# Mutating a minibinder against a bacterial YokE-like PH domain-containing protein

The target was a bacterial YokE-like PH domain-containing protein.

Target sequence: MKTLEAIQAEIKALGDVDLFGTKKEVNCLPEIMKDSEHILYLTSGLMDGTTWLIVCTEERIILLDKGMFFGMKQTEMSLDKINSISYNKGLLLGSIEIWHGGARMIIENCTKESVKPFVDAVNNAIENRKTRSSEANVQKAVQNGSSTIDIADQLERLISMVEKGFLSQEEFETQKQKLLNS

Starting binder: MDVFKLIREIKMLARQAYVVRKADKELFKTLKAQLKKKLDELEVIRKERKANGEEDLEIIEDAEQQGKDIDQ

Computed backbone of the complex, before any changes:
């Protein structure tokens, strides 16, 4: 089990990373990460109406959300099961798209400066695993771990932001279509 | 009244303000103003709970701290 002190040292070594709203999730990493695992990059983003901490290690992507109720939502994606990862930089916001075992996950409201480093870290970690492994054919059962349910909450949030003047109608339609096409 | 919804709104406003803070300073100011209004609403709930002898909930403290963190 890693110490919080070791985790914080690894994070400091990465420089300026986006942990706004995810400090409590960082405090859970010592119990979750193996002693041999390191944080290659981490950032934060919006998924299912809340902000999640998103961590890339040598083995997996770890996603954590300490919501309003006691307890922690945790999911992970083994790097071996990631089909593709990409990012987008919009005018104001970044996003990250992950295809994992045929399922699609979109992480929105990322800082624009964090999305490329995160995706690069994941792709580099995947490549490092492939060069150490000579096995090419691995069949995996697809597991949808996390919820696909909060589209209504995300749509309500988008509507609220338009009504409160935070988004233009054009920005709302773009985000709405992206949400409904998931 | 619905403190959980208010807390979700506060956290979302703070997150949005943080994300756009360098790219659009007018939007940032608008979001901070809306955040201030929601934090004032939360303070009313907090005072009502204190008047009723109730302890502060961790989720209320978290939301207030996140709202303050945006000014750093």
């Amino acid at each position: 089990m890693k110490t919080l002190e070791a985790i914080q040292a690894e994070i400091k070594a990465l420089g300026d990373v986006d942990l706004f709203g995810t400090k409590k999730e960082v405090n859970c990493l010592p119990e979750i990460m193996k002693d041999s695992e390191h944080i290659l990059y981490l950032t934060s983003g919006l998924m299912d109406g809340t902000t999640w901490l998103i961590v890339c290690t040598e083995e997996r992507i770890i996603l954590l959300d300490k919501g309003m109720f006691f307890g922690m939502k945790q999911t992970e994606m083994s790097l071996d099961k990631i089909n593709s990862i990409s990012y987008n930089k919009g005018l104001l916001l970044g996003s990250i798209e992950i295809w994992h075992g045929g399922a699609r996950m979109i992480i929105e409201n990322c800082t624009k400066e964090s999305v490329k480093p995160f995706v690069d870290a994941v792709n580099n970690a995947i490549e490092n695993r492939k060069t150490r492994s000579s096995e090419a054919n691995v069949q995996k059962a697809v597991q949808n771990g996390s919820s696909t349910i909060d589209i209504a909450d995300q749509l309500e949030r988008l509507i609220s932001m338009v009504e409160k003047g935070f988004l233009s109608q054009e920005e709302f339609e773009t985000q709405k279509q992206k949400l409904l096409n998931s | 009244m619905d403190v959980f919804k208010l807390i979700r709104e506060i956290k979302m406003l703070a997150r949005q303000a943080y994300v756009v803070r360098k790219a659009d300073k007018e939007l940032f100011k608008t979001l901070k103003a809306q955040l201030k209004k929601k934090l004032d609403e939360l303070e009313v709930i907090r005072k009502e709970r204190k008047a009723n002898g109730e302890e502060d909930l961790e989720i209320i403290e978290d939301a207030e701290q996140q709202g303050k963190d945006i000014d750093q």

Every structure and outcome here was predicted by computation, and none was measured.

## Design 1: p.Glu9His + p.Asp69Lys

The p.Glu9His + p.Asp69Lys variant led to a large loss of predicted affinity. Binder position 9, in helix 1, had no stable contact as either glutamate or histidine. In helix 3, binder Asp69 had rested against target Phe20. Lysine kept that contact but brought a positive charge close to target Lys23. Repulsion was a plausible cause, although the histidine could also have contributed. The starting binder remained the parent sequence.

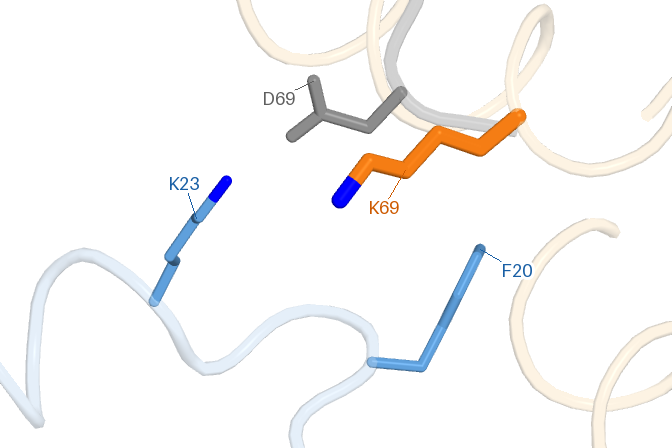
The p.Asp69Lys site with target Phe20 and Lys23, showing the old side chain in gray, the new one in orange and target residues in blue. These views use one predicted model apiece and draw its polar contacts as dashes; the discussion ignores those that don't recur across predictions.

## Design 2: p.Met12Gln + p.Asp69Gly

The p.Met12Gln + p.Asp69Gly mutations compromised predicted affinity for the target. Binder Met12, in helix 1, had lain against target Leu46, whereas the more polar glutamine only grazed target Gly49. Binder Gly69, lacking a side chain, hardly reached target Phe20. Binder Arg15, Tyr18 and Gln66 also lost their packing against target Thr51, Thr111 and Phe20, respectively. The interface seemed to have loosened along both helices, but the effect could not be assigned to either mutation. Neither was kept.

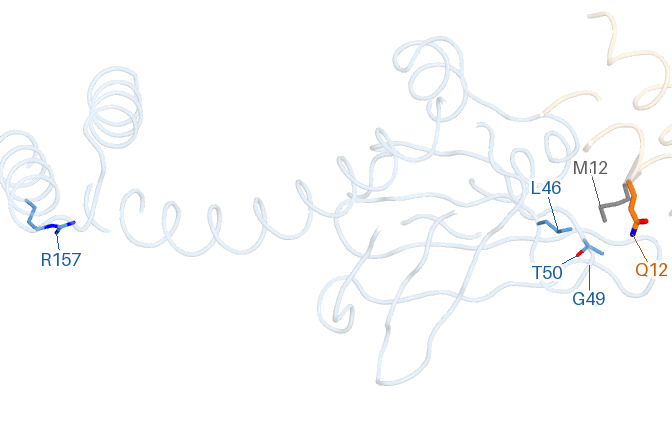
The p.Met12Gln site with target Leu46, Gly49, Thr50 and Arg157.

## Design 3: p.Met12Gln + p.Tyr18Phe

For p.Met12Gln + p.Tyr18Phe, the predicted outcome was a loss of affinity. This time binder Gln12 exchanged the contact with target Leu46 for a hydrogen bond to the backbone of target Gly49, and binder Arg15 again came away from target Thr51. Further along helix 1, Phe18 sat against target Phe20 and Thr111 just as tyrosine had.

That made position 12 the likelier culprit, though it was not tested alone. A new hydrogen bond often fails to repay lost hydrophobic packing, because both partners must first give up water. The pair was dropped.

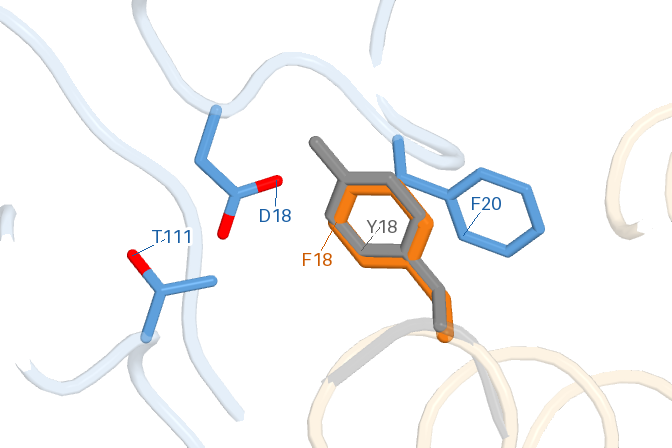
The p.Tyr18Phe site with target Asp18, Phe20 and Thr111.

## Design 4: p.Met12Tyr + p.Tyr18Met

With p.Met12Tyr + p.Tyr18Met in place, the target was predicted to be held far more weakly. Binder Tyr12 met target Phe166 instead of Leu46, while the flexible binder Met18 touched target Asp18, Phe20 and Thr111.

Some contacts appeared, including binder Glu9 with target Phe166 and binder Ala23 with target Leu92. However, binder Arg15 lost its hydrogen bond to the target Phe20 backbone while gaining one to Ser44, and binder Val19 and Gln66 parted from target Thr111 and Phe20, respectively. The new contacts apparently could not offset the disturbance around Phe20, and the parent sequence stood.

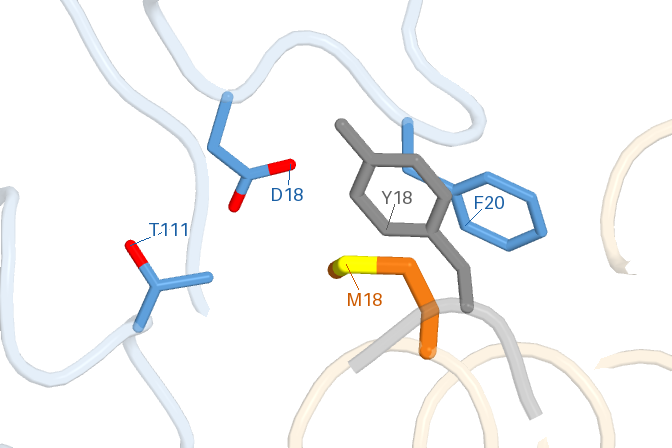
The p.Tyr18Met site with target Asp18, Phe20 and Thr111.

## Design 5: p.Met12Gln + p.Val19Gln

The p.Met12Gln + p.Val19Gln variant gave a steep fall in predicted affinity. The binder could not be placed reliably on the target, so its new contacts were unknown. In the parent sequence, Met12 had touched target Leu46, and Val19 of helix 1 had nestled among target Leu93, Asn109 and Thr111. As the earlier Gln12 designs had suffered less, a longer, polar residue at position 19 may have added to the damage. Both mutations were discarded.

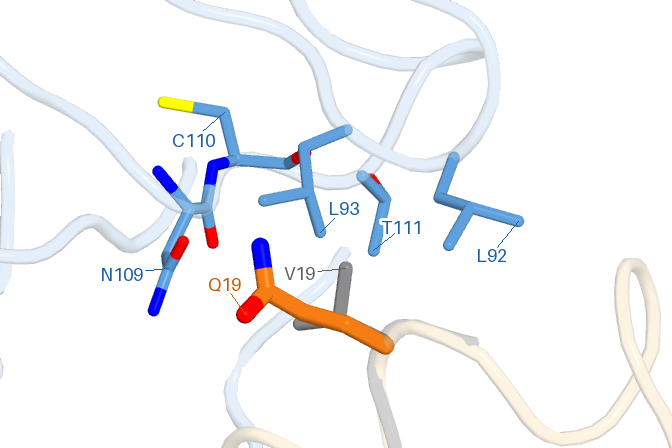
The p.Val19Gln site, with the variant overlaid on the parent's pose, beside target Leu92, Leu93, Asn109, Cys110 and Thr111.

## Design 6: p.Leu31Lys

The p.Leu31Lys mutation boosted predicted affinity for the target. Binder Leu31, in helix 2, had made no lasting contact. Lysine, with its long reach and charged tip, formed a salt bridge with target Glu171 and a hydrogen bond to the backbone of target Phe166.

Binder Gln16 and Val20 also settled against target Phe166, and binder Ala23 against target Leu92, although binder Met12 left target Leu46. The lysine seemed to anchor an additional patch of the target. This variant became the parent sequence.

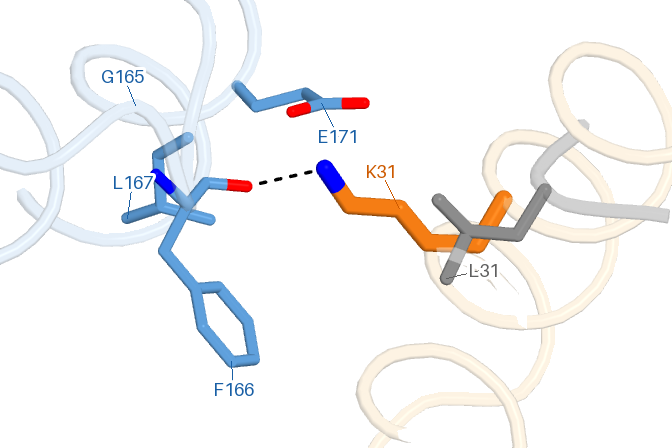
The p.Leu31Lys site with target Gly165, Phe166, Leu167 and Glu171.

## Design 7: p.Arg8Ala + p.Ile59Val

For p.Arg8Ala + p.Ile59Val, the prediction was essentially no change in affinity. Binder Arg8 in helix 1 and Ile59 in helix 3 had both leaned on target Met68. Valine preserved that contact, alanine retained only a trace of it, and binder Thr30 picked up target Glu171. This region appeared to tolerate smaller side chains, but with no clear gain the pair was not carried forward.

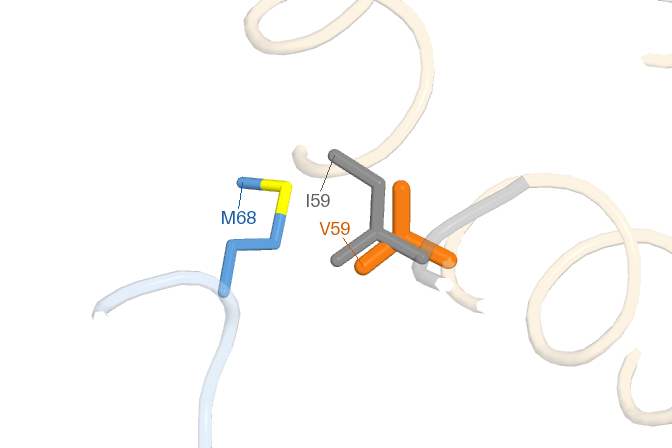
The p.Ile59Val site with target Met68.

## Design 8: p.Ile70Asp

With p.Ile70Asp, the target was expected to be held more weakly. Binder Ile70, near the end of helix 3, had covered part of target Phe20. Aspartate, a poor match for a nonpolar ring, found no consistent partner.

Binder Asp62 gained contact with target Phe20, a hydrogen bond to the Gly21 backbone and a salt bridge with Lys23. Meanwhile, binder Ile7 and Ile59 left target Met68, and binder Val19 left target Asn109. This suggested a shifted pose whose polar gains did not cover the lost packing. Ile70 was retained.

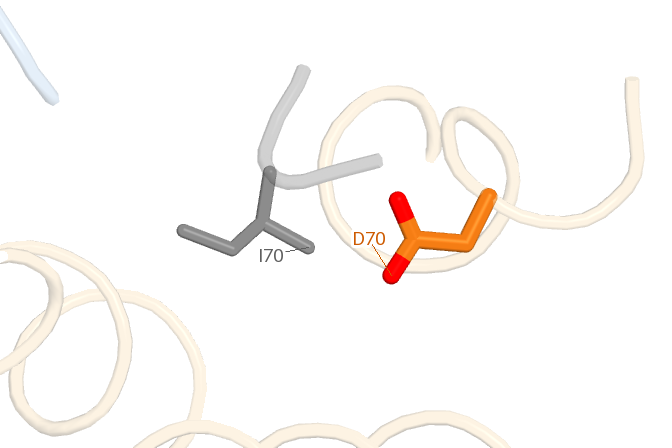
The p.Ile70Asp site, with the parent binder overlaid on the new pose and no target residue near enough to draw.

## Design 9: p.Lys31Ser

The p.Lys31Ser variant brought a loss of predicted affinity. Binder Ser31 kept neither the salt bridge to target Glu171 nor the hydrogen bond to the target Phe166 backbone. Binder Gln16 and Val20 also withdrew from Phe166, while binder Met12 returned to target Leu46. This largely undid design 6, implying that polarity alone was insufficient and that lysine's length, charge or both mattered. Lys31 stayed.

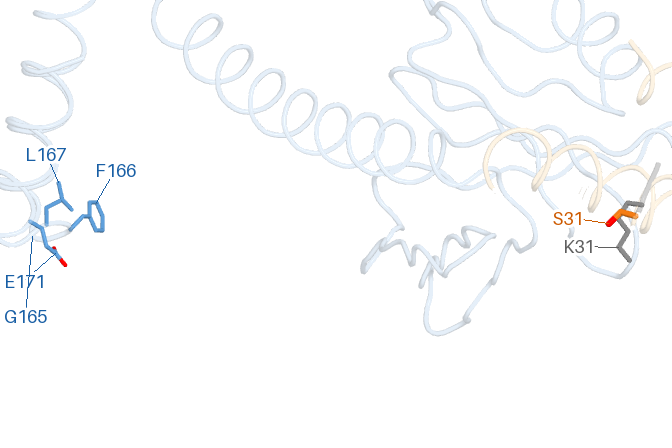
The p.Lys31Ser site with target Gly165, Phe166, Leu167 and Glu171.

## Design 10: p.Arg15His

The p.Arg15His mutation severely compromised predicted affinity. From helix 1, binder Arg15 had formed a salt bridge with target Asp18, hydrogen-bonded to the backbones of target Phe20, Ser44 and Asn109, and lain against target Ser44 and Thr51. Histidine merely touched Asn109, which binder Val19 no longer did. Arginine's charged guanidinium group can donate hydrogen bonds in several directions, and a shorter, mostly neutral ring presumably could not replace it. The mutation was rejected.

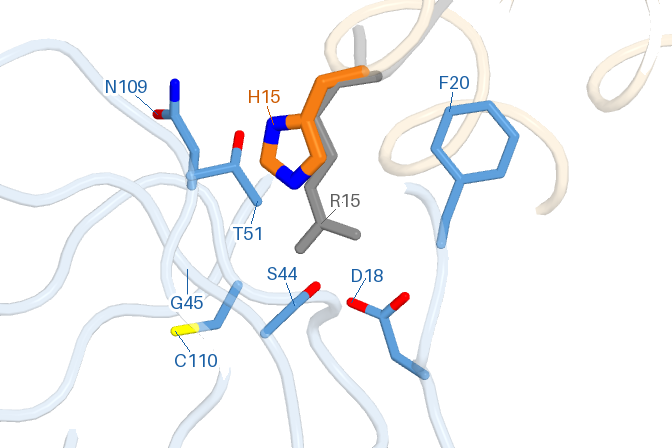
The p.Arg15His site with target residues including Asp18, Phe20, Ser44, Thr51 and Asn109.

## Design 11: p.Arg15Glu

For p.Arg15Glu, the predicted outcome was a large loss of affinity. No trustworthy binding pose emerged, so the explanation rested on chemistry. Glutamate could not donate the hydrogen bonds of binder Arg15, and in the old pose its negative charge would probably have opposed target Asp18. The parent sequence was unchanged.

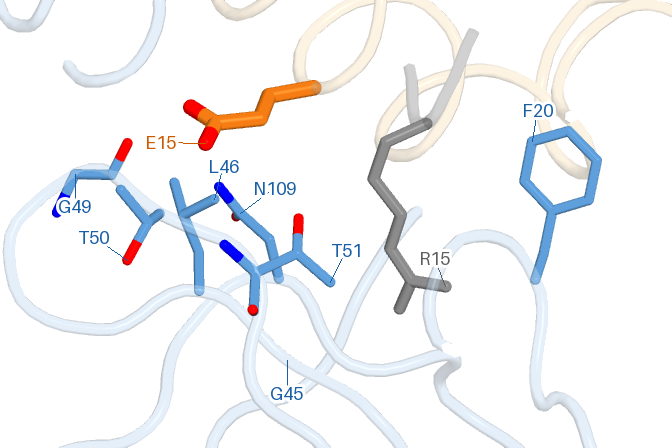
The p.Arg15Glu site with target residues including Phe20, Leu46, Thr51 and Asn109.

## Design 12: p.Tyr18Phe + p.Gln66Leu

With p.Tyr18Phe + p.Gln66Leu, the target was predicted to be held about equally tightly. Binder Phe18 kept the tyrosine's contacts with target Asp18, Phe20 and Thr111, and binder Leu66, in helix 3, met target Phe20 as glutamine had. The tyrosine hydroxyl therefore looked dispensable, which supported the suspicion that Gln12 had caused the loss in design 3. Neither mutation was adopted.

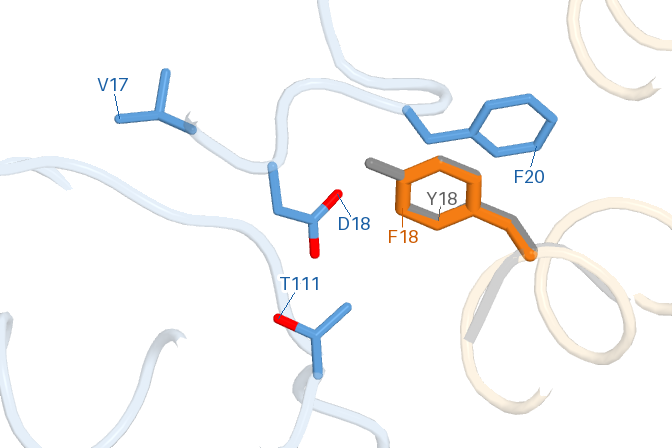
The p.Tyr18Phe site with target Val17, Asp18, Phe20 and Thr111.

## Design 13: p.Gln16Ser + p.Lys22Tyr

The p.Gln16Ser + p.Lys22Tyr variant showed lower predicted affinity. Both positions lay in helix 1. Binder Gln16 had pressed against target Phe166, but serine only brushed it, and binder Val20 lost that ring too. Binder Lys22 had skimmed target Asp16 and Glu113, whereas tyrosine made no persistent contact. Less packing on Phe166 or the removal of a positive charge near those acids could each have contributed. The pair was set aside.

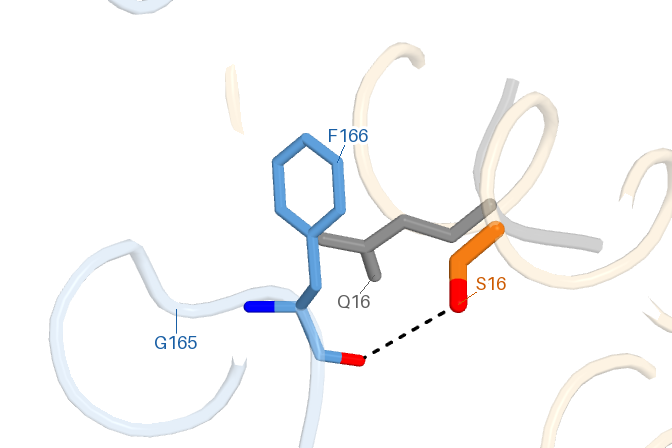
The p.Gln16Ser site with target Gly165 and Phe166.

## Design 14: p.Gln16Phe + p.Val20Ile

The p.Gln16Phe + p.Val20Ile mutations raised predicted affinity for the target. Where binder Gln16 had reached only target Phe166, phenylalanine fitted among target Leu93, Met161, Phe166 and Leu167. Binder Ile20 lay against target Leu92 rather than Phe166. Binder Met12 also engaged target Leu46 and Phe166, while binder Tyr18 lost target Asp18.

Burying an aromatic ring in a hydrophobic cluster was a likely source of the gain, but its share could not be separated from the isoleucine's. Both joined Lys31 in the parent sequence.

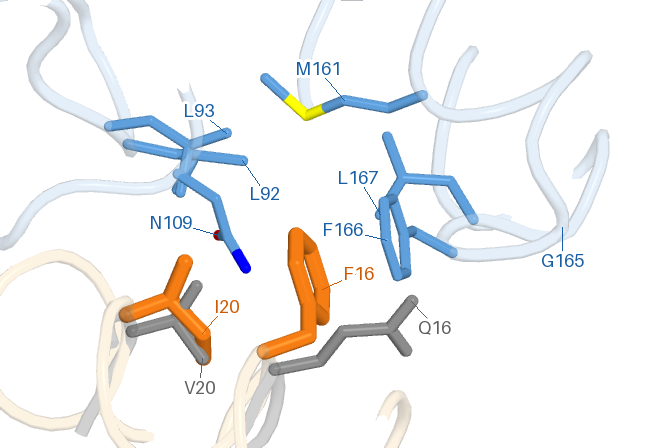
The p.Gln16Phe + p.Val20Ile sites with target residues including Leu92, Leu93, Met161, Phe166 and Leu167.

## Design 15: p.Ile7Val + p.Arg15Trp

For p.Ile7Val + p.Arg15Trp, the computed result was a large drop in affinity. Shortening binder Ile7, in helix 1, left only a faint contact with target Met68. Binder Trp15 spread over target Phe20, Gly45, Leu46, Thr51 and Asn109 but lacked arginine's salt bridge and backbone hydrogen bonds. Binder Ile20 replaced Phe16 against target Leu93, and binder Val19 lost target Asn109. Given designs 10 and 11, the missing polar network was probably the main cause. Neither mutation was kept.

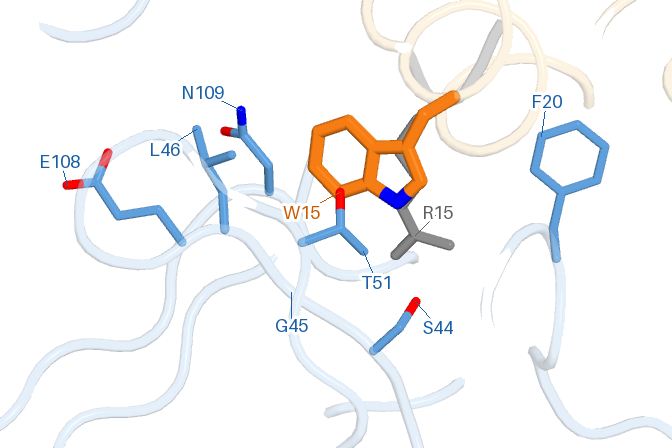
The p.Arg15Trp site with target residues including Phe20, Gly45, Leu46, Thr51 and Asn109.

## The final binder and what the predictions favored

The best binder overall was design 14, which carried p.Gln16Phe + p.Val20Ile + p.Leu31Lys relative to the start and had a confidently predicted interface.

Final binder: MDVFKLIREIKMLARFAYVIRKADKELFKTKKAQLKKKLDELEVIRKERKANGEEDLEIIEDAEQQGKDIDQ

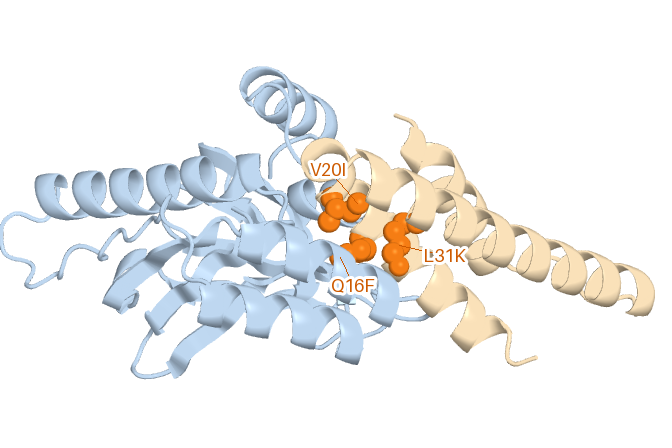
The whole final complex, with the target in pale blue, the binder in pale orange and the side chains that differ from the start as orange spheres.

The predictions favored arginine at binder position 15, tying target Asp18 to the nearby backbone, and lysine at position 31, reaching target Glu171 and the Phe166 backbone. Around these they favored a hydrophobic face on binder helix 1: Met12 against target Leu46, Phe16 in the cluster around target Phe166, and Val19 and Ile20 against target Leu93 and Leu92. Target Phe20 was well served by an aromatic ring at binder position 18 and a nonpolar residue at 70. Only positions 15, 31 and 70 were tested alone, so the other preferences were less certain.

Binder positions 8, 59 and 66 tolerated the substitutions tried. The predictions argued against replacing binder Arg15, shortening residue 16 or 31, making 12, 19 or 70 polar, or putting a positive charge beside target Lys23. Added contacts accompanied better predicted affinity only when the Arg15 network and the packing around target Phe20 survived.